# Designing a minibinder for a bS18 alanine N-acetyltransferase

How does a small protein grip a surface where greasy side chains, exposed backbone and charges of both signs lie close together? Covering nonpolar groups is usually rewarded, but every polar group taken out of water needs a new partner. This is the problem posed by our target, a [ribosomal protein bS18]-alanine N-acetyltransferase from an unclassified member of the Porticoccaceae. Every structure and binding effect here is a prediction model's estimate, presumably sensible but never measured.

Target sequence: MKYSKSISSIRPMIIADIESVFGIEKVNSPSAWSLKQFSESLQCINVLTVNDAVIGFVSVLEAAGQAELQNISIHPDFHGLGYGELLLRDAIETLSSDTKQLYLEVRVSNFSAIRLYKKLGFKDVGNRKDYYATEFGREDAILMSLGVIS

Starting binder, 92 residues: SPSRLRVREVDEIEEAWELFKEFVGEIQPDEEEADRELAEIGNDAEAFADRVARDVSEDGRARFSVVNGGNYAVFRARPEGGRLRYRIELRV

This is the structural model for those sequences.
């Protein structure tokens, strides 16, 4: 079913969400997180639901006045509709008041994610050579950072 | 052209419901579709308040959104000082 006209919600991930979140991750990522990684990271993950169906998730780890966007994915049927931006803005808005910086790493080839991050104010702050595996080799990661004003 | 953000913070759930409906209507001009989307939460302020209270009890907060064409109407409730505070946001 193609969604375009239902209310969405964002809430903490629960154990019952693991299979849905894993399914989304597997279809989107060449180096998908394992079921074990999701189960160990529950406290860092919020899910985005439409009609109570999980269609996206975001994982953020906060420590020492900084935060890392560890993962963000939207089910492919819901790409291009604004849900990635909605979910990322929520993740930024829910950071603790002590957090001053949010950073991430992204494949240089992931143009749509980079465009979204730049739209939300992330800036390039570094590059990691040959960080990510590809089908026939490796590619760089771009490191990006967002200053968070509380 | 740059998006515009409008934010309202209110202390009364009925006012929050009316503002959220207004903002949804600004981004979803099809009135029947807007009504259908809102009915997923509830058909009136009392039903909306009950759903918000449930989500706050279960999840520590309540957050609902309508997205259309890259525009957003967002409702949030969070506990503060023994009361709920409501924030309604429109981004176009």
């Amino acid at each position: 079913m193609k969604y375009s006209k239902s209310i969405s919600s964002i809430r903490p991930m629960i154990i019952a969400d693991i299979e849905s979140v894993f399914g989304i991750e597997k279809v989107n990522s060449p180096s998908a997180w394992s079921l074990k990684q999701f189960s160990e990271s529950l406290q860092c993950i919020n899910v985005l639901t439409v009609n109570d169906a999980v269609i996206g998730f975001v994982s953020v780890l906060e420590a020492a006045g900084q935060a890392e966007l560890q993962n963000i994915s939207i089910h492919p049927d819901f790409h291009g509709l604004g849900y990635g931006e909605l979910l990322l803005r929520d993740a930024i808005e829910t950071l603790s008041s002590d957090t001053k910086q949010l950073y991430l790493e992204v494949r240089v080839s992931n143009f749509s994610a980079i465009r979204l991050y730049k739209k939300l104010g992330f800036k390039d702050v570094g590059n990691r050579k040959d960080y990510y595996a590809t089908e026939f080799g490796r590619e760089d990661a771009i490191l990006m950072s967002l200053g968070v004003i509380s | 052209s740059p998006s515009r953000l409008r934010v309202r913070e209110v202390d009364e759930i009925e006012e929050a419901w009316e503002l959220f409906k207004e903002f949804v209507g600004e981004i979803q001009p099809d009135e029947e579709e807007a009504d259908r989307e809102l009915a997923e939460i509830g058909n009136d302020a009392e039903a909306f308040a009950d759903r918000v209270a449930r989500d706050v009890s279960e999840d520590g907060r309540a957050r609902f959104s309508v997205v259309n064409g890259g525009n957003y109407a967002v409702f949030r409730a969070r506990p503060e000082g023994g009361r709920l505070r409501y924030r309604i946001e429109l981004r176009v």

The site on the target runs from a loop (K5, S6, I7) into a strand (S8 to P12). It also takes in a helix bearing nonpolar Y83 and L86 alongside charged E85, R89, D90 and E93. Each mutant makes one change in the binder and is compared with the parent sequence, meaning the best design up to that point.

## 1. E37K

Binder E37, in helix 2, lies against target K5 and S6, and lysine reverses its charge. Predicted affinity falls sharply, and the model can no longer place the binder reliably. Repulsion between the new lysine and target K5 is a plausible contributor.

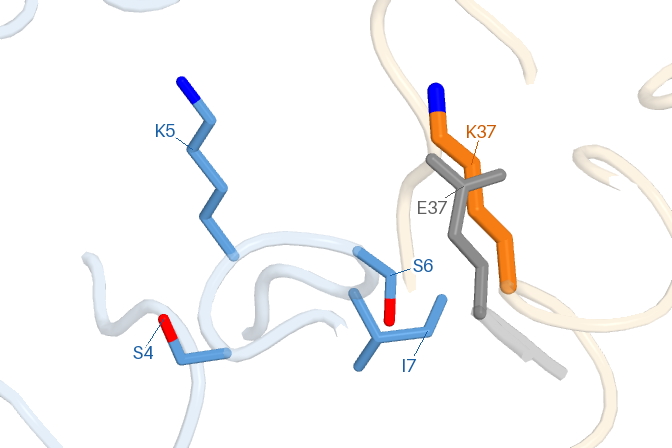
E37K beside target S4, K5, S6 and I7, with the old side chain in gray, the new one in orange and target residues in blue. Each close-up shows one of several predicted models, with close polar atoms joined by dashes; some don't hold up in repeat predictions, and the text doesn't count them.

## 2. F64L

In binder strand 2, F64 touches target I7. Leucine keeps the position nonpolar but gives up the ring. The result is a large fall in predicted affinity, with no dependable binding geometry. A broad aromatic face may be needed to cover I7 or to brace the neighboring binder residues.

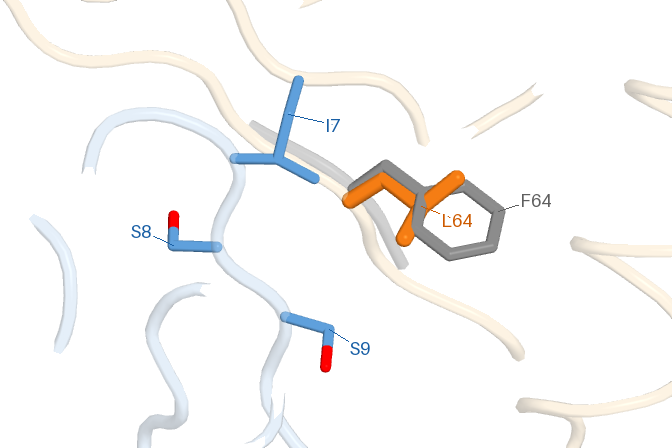
F64L with target I7, S8 and S9.

## 3. E37A

Alanine trims binder E37, the neighbor of target K5 and S6, to a neutral methyl group. Predicted affinity falls, and the binder's placement is uncertain. Removing the acid costs something and reversing it costs more, which suggests that negative charge is useful near K5.

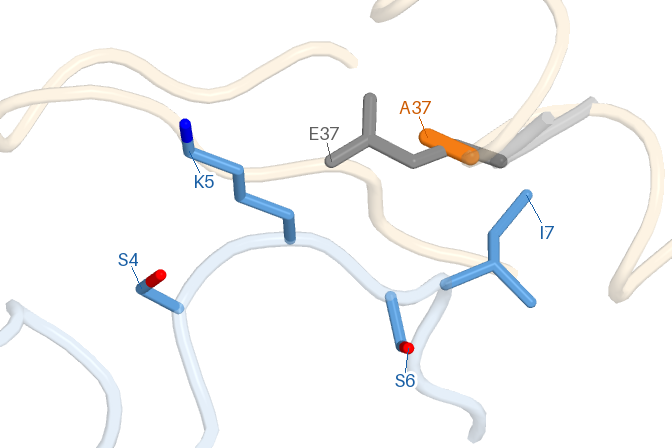
E37A laid onto the parent's pose, with target S4, K5, S6 and I7.

## 4. D59N

Binder D59, in helix 3, rests against target P12. Asparagine has nearly the same shape but no charge. Predicted affinity rises greatly, and D59N enters the parent sequence.

N59 touches target R11 as well as P12. Elsewhere, binder F64 reaches target S9 and binder Y72 reaches target G82, while binder E40 loses its packing against target S6 and its hydrogen bond to the I7 backbone. An acid might seem ideal near R11, but D59 shows no salt bridge to it. A neutral amide is probably cheaper to withdraw from water than an unpaired carboxylate.

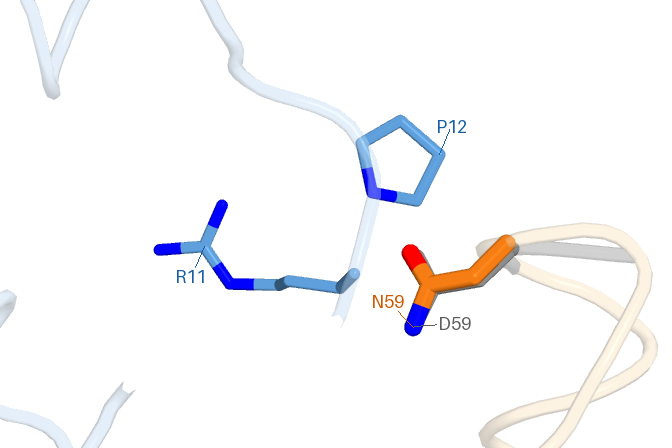
D59N with target R11 and P12.

## 5. F64Y

Binder F64 now contacts target I7 and S9, and tyrosine adds a hydroxyl to its ring. Predicted affinity is essentially unchanged, so the parent keeps phenylalanine. Y64 still meets I7, though no longer S9. Taken with F64L, this points to the ring as the important feature.

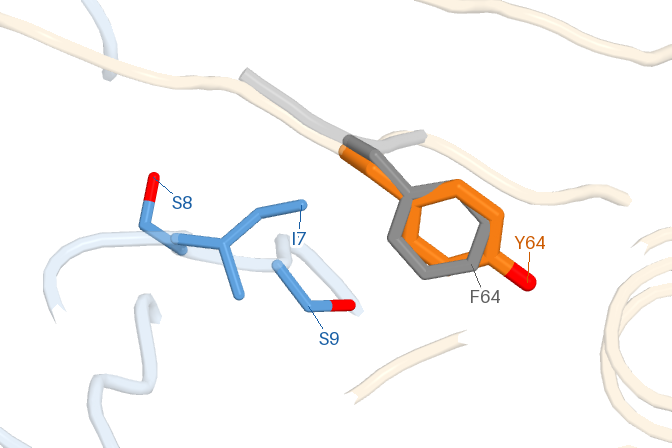
F64Y with target I7, S8 and S9.

## 6. Q28V

Q28 sits in a binder loop and only grazes target K5. With the shorter, nonpolar valine in its place, predicted affinity rises, and Q28V is carried forward alongside D59N. V28 makes no consistent contact with the target, so contacts do not explain the gain. An effect on the loop's shape is one possibility.

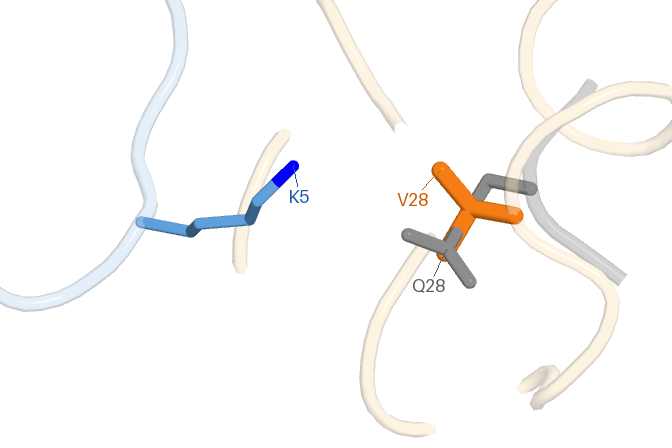
Q28V with target K5.

## 7. V67L

Binder V67, in strand 2, leans on target Y83. Leucine adds a carbon and moves the branch away from the backbone. Predicted affinity falls, even though L67 touches target G82 and L86 as well as Y83.

Binder Y72 gains a hydrogen bond to target R89 but loses its hold on G82, and binder N68 loses a hydrogen bond to target K5. The extra reach may displace these neighbors, and leucine also favors strands less than the β-branched valine does.

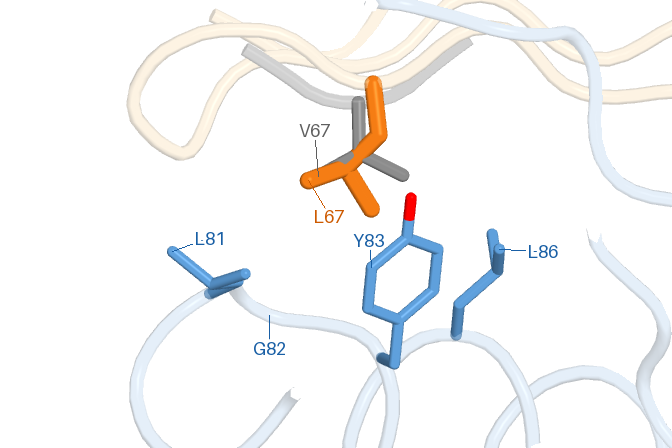
V67L with target L81, G82, Y83 and L86.

## 8. V67W

The same binder valine, next to target Y83, becomes tryptophan, with its two fused rings. Predicted affinity falls steeply, and no trustworthy arrangement of the complex emerges. The space between the binder strand and the target helix is probably too tight for an indole.

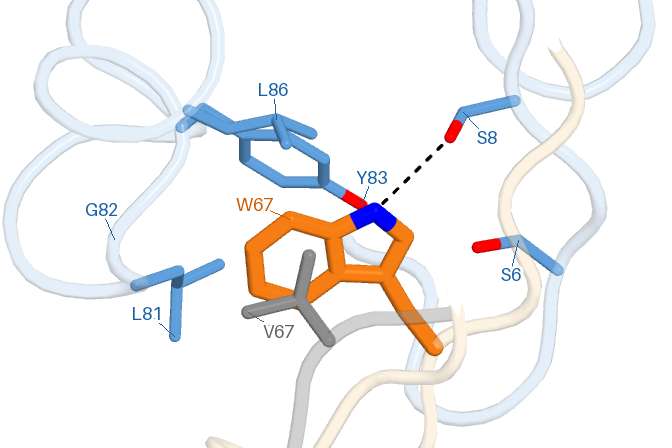
V67W with target S6, S8, L81, G82, Y83 and L86.

## 9. R91Q

In binder strand 4, R91 lies against target R89, bringing two positive charges close. Glutamine removes one of them, and predicted affinity falls. Q91 forms a hydrogen bond to target E85 but gives up the R89 contact. Arginines can stack their flat guanidinium groups despite their like charges, so the original contact may be worth more than the repulsion costs.

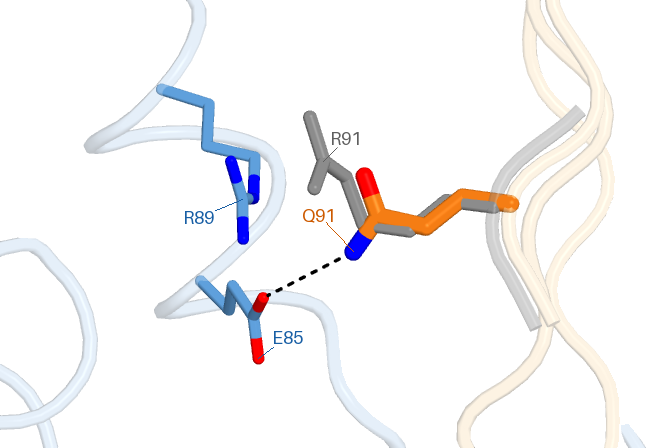
R91Q with target E85 and R89.

## 10. E89I

Binder E89, also in strand 4, sits near another acid, target E93. Isoleucine offers an uncharged side chain that favors strands. A large fall in predicted affinity follows, and the model cannot settle on how the two proteins meet. The interface contacts do not account for this, though the glutamate may support the binder's own fold or charge balance.

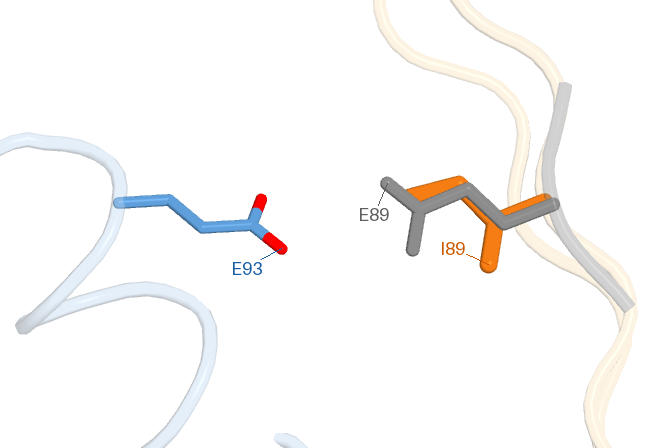
E89I with target E93.

## 11. F20Y

From binder helix 1, F20 reaches target I7, and this mutation gives its ring a hydroxyl. Predicted affinity falls heavily, leaving the bound position in doubt. The tip of this ring may be enclosed, with neither room nor a partner for a polar group. The same substitution is tolerated at binder position 64, so how conservative a mutation is depends on its surroundings.

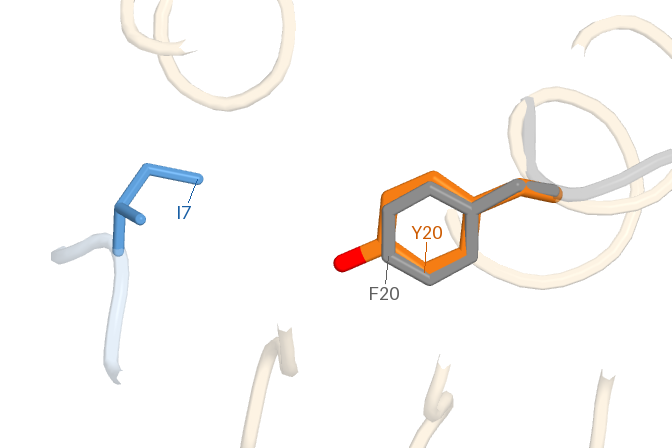
F20Y with target I7.

## 12. V67Q

Here a flexible, polar glutamine replaces binder V67 against target Y83. Predicted affinity falls. Q67 keeps the Y83 contact and forms a hydrogen bond to the backbone of target L81, but binder S65 loses a backbone hydrogen bond to target S8. Leucine, tryptophan and glutamine all trail valine, consistent with a need for a compact, β-branched residue that keeps the strand seated.

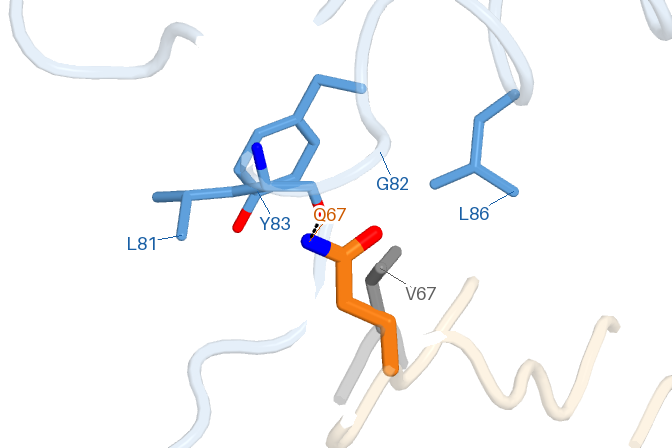
V67Q with target L81, G82, Y83 and L86.

## 13. V66N

Binder V66, in strand 2, is another neighbor of target I7. Asparagine is similar in size but polar. For this mutant, predicted affinity falls a long way. N66 still touches I7, so the likely trouble is the chemistry of the contact: an amide pressed against hydrocarbon loses water and receives no hydrogen bonds from it in return.

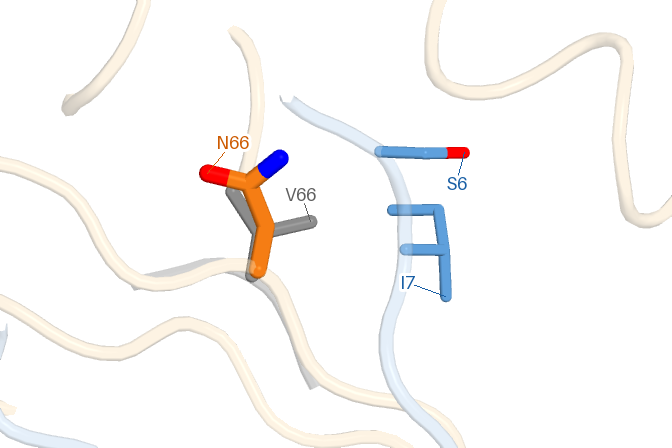
V66N with target S6 and I7.

## 14. R63Y

Binder R63, in strand 2, forms salt bridges with target D90 and E93, touches I10, and makes a backbone hydrogen bond to S9. Tyrosine exchanges its charge for an aromatic ring. Predicted affinity rises, and R63Y joins the parent sequence.

Y63 keeps the backbone bond and lies across target S9, I10, L86 and D90. Binder R76 switches its salt bridge from target E93 to D90, and binder S65 gains a hydrogen bond to target S8. Binder Y72 leaves target G82 and bonds to R89. The ring probably suits the nonpolar patch at I10 and L86, while another arginine takes over the pairing with D90.

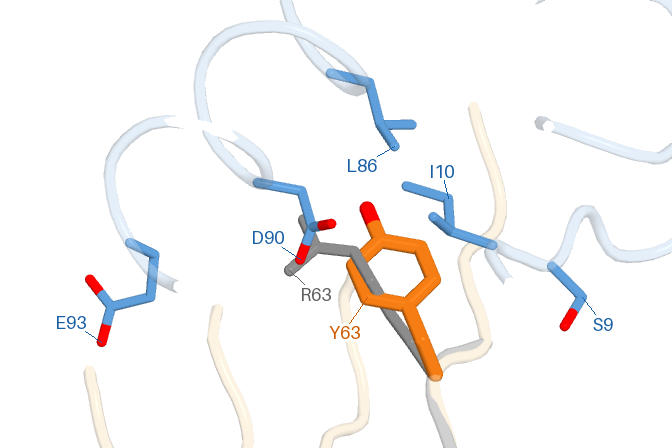
R63Y with target S9, I10, L86, D90 and E93.

## 15. I41L

Binder I41, in helix 2, contacts target I7 and is changed to its isomer, leucine. Predicted affinity holds about level, and the parent retains isoleucine. L41 also touches I7, suggesting that nonpolar bulk matters more here than the exact branching.

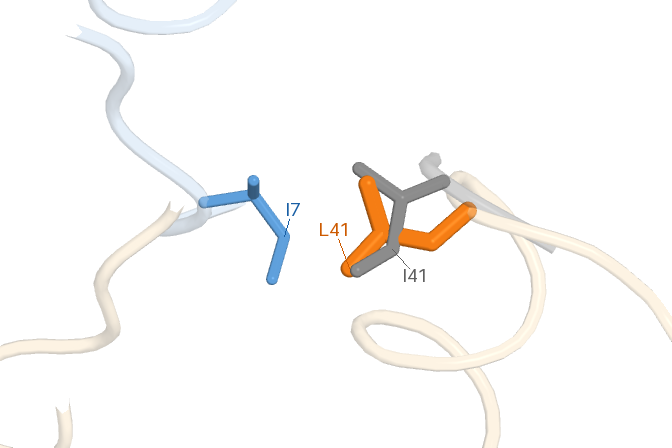
I41L with target I7.

## The best design and what the target favors

The best design carries Q28V, D59N and R63Y. Its predicted affinity is far above that of the start, and its interface is modelled with confidence.

Final sequence: SPSRLRVREVDEIEEAWELFKEFVGEIVPDEEEADRELAEIGNDAEAFADRVARDVSENGRAYFSVVNGGNYAVFRARPEGGRLRYRIELRV

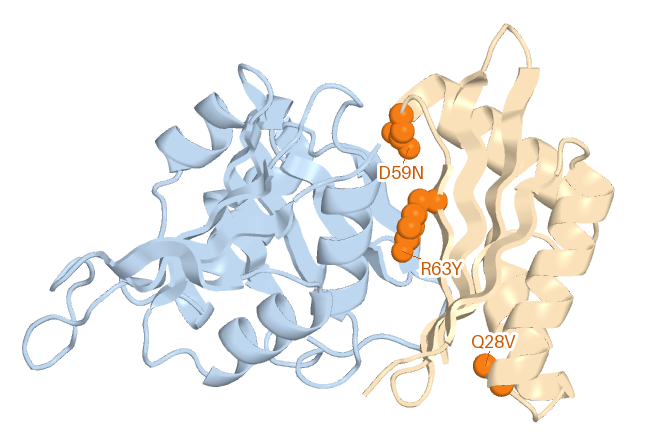
The final complex, with the target in pale blue, the binder in pale orange and the side chains that differ from the start as orange spheres.

The predictions favor a nonpolar cradle around target I7, built from binder F20, I41, F64 and V66. Position 20 prefers phenylalanine to tyrosine, position 64 accepts either ring but not leucine, and position 41 takes isoleucine or leucine. A polar amide at position 66 is best avoided.

Beside this cradle, binder S65 pairs backbone to backbone with target S8. On the same binder strand, the model prefers tyrosine at 63, over target I10 and L86, and a compact valine at 67, against target Y83. Longer side chains at 67 lower predicted affinity even when they add contacts.

Around the edge, the favored binder residues are a neutral amide at 59, beside target R11 and P12, and valine in the loop at 28. Glutamate at 37 does better than alanine or lysine in the starting design, although in the final complex it is binder E33 that pairs with target K5. Binder R61 and R76 balance target D90. The predictions also favor keeping binder E89 and R91, so a nearby like charge is not reason enough to remove a residue.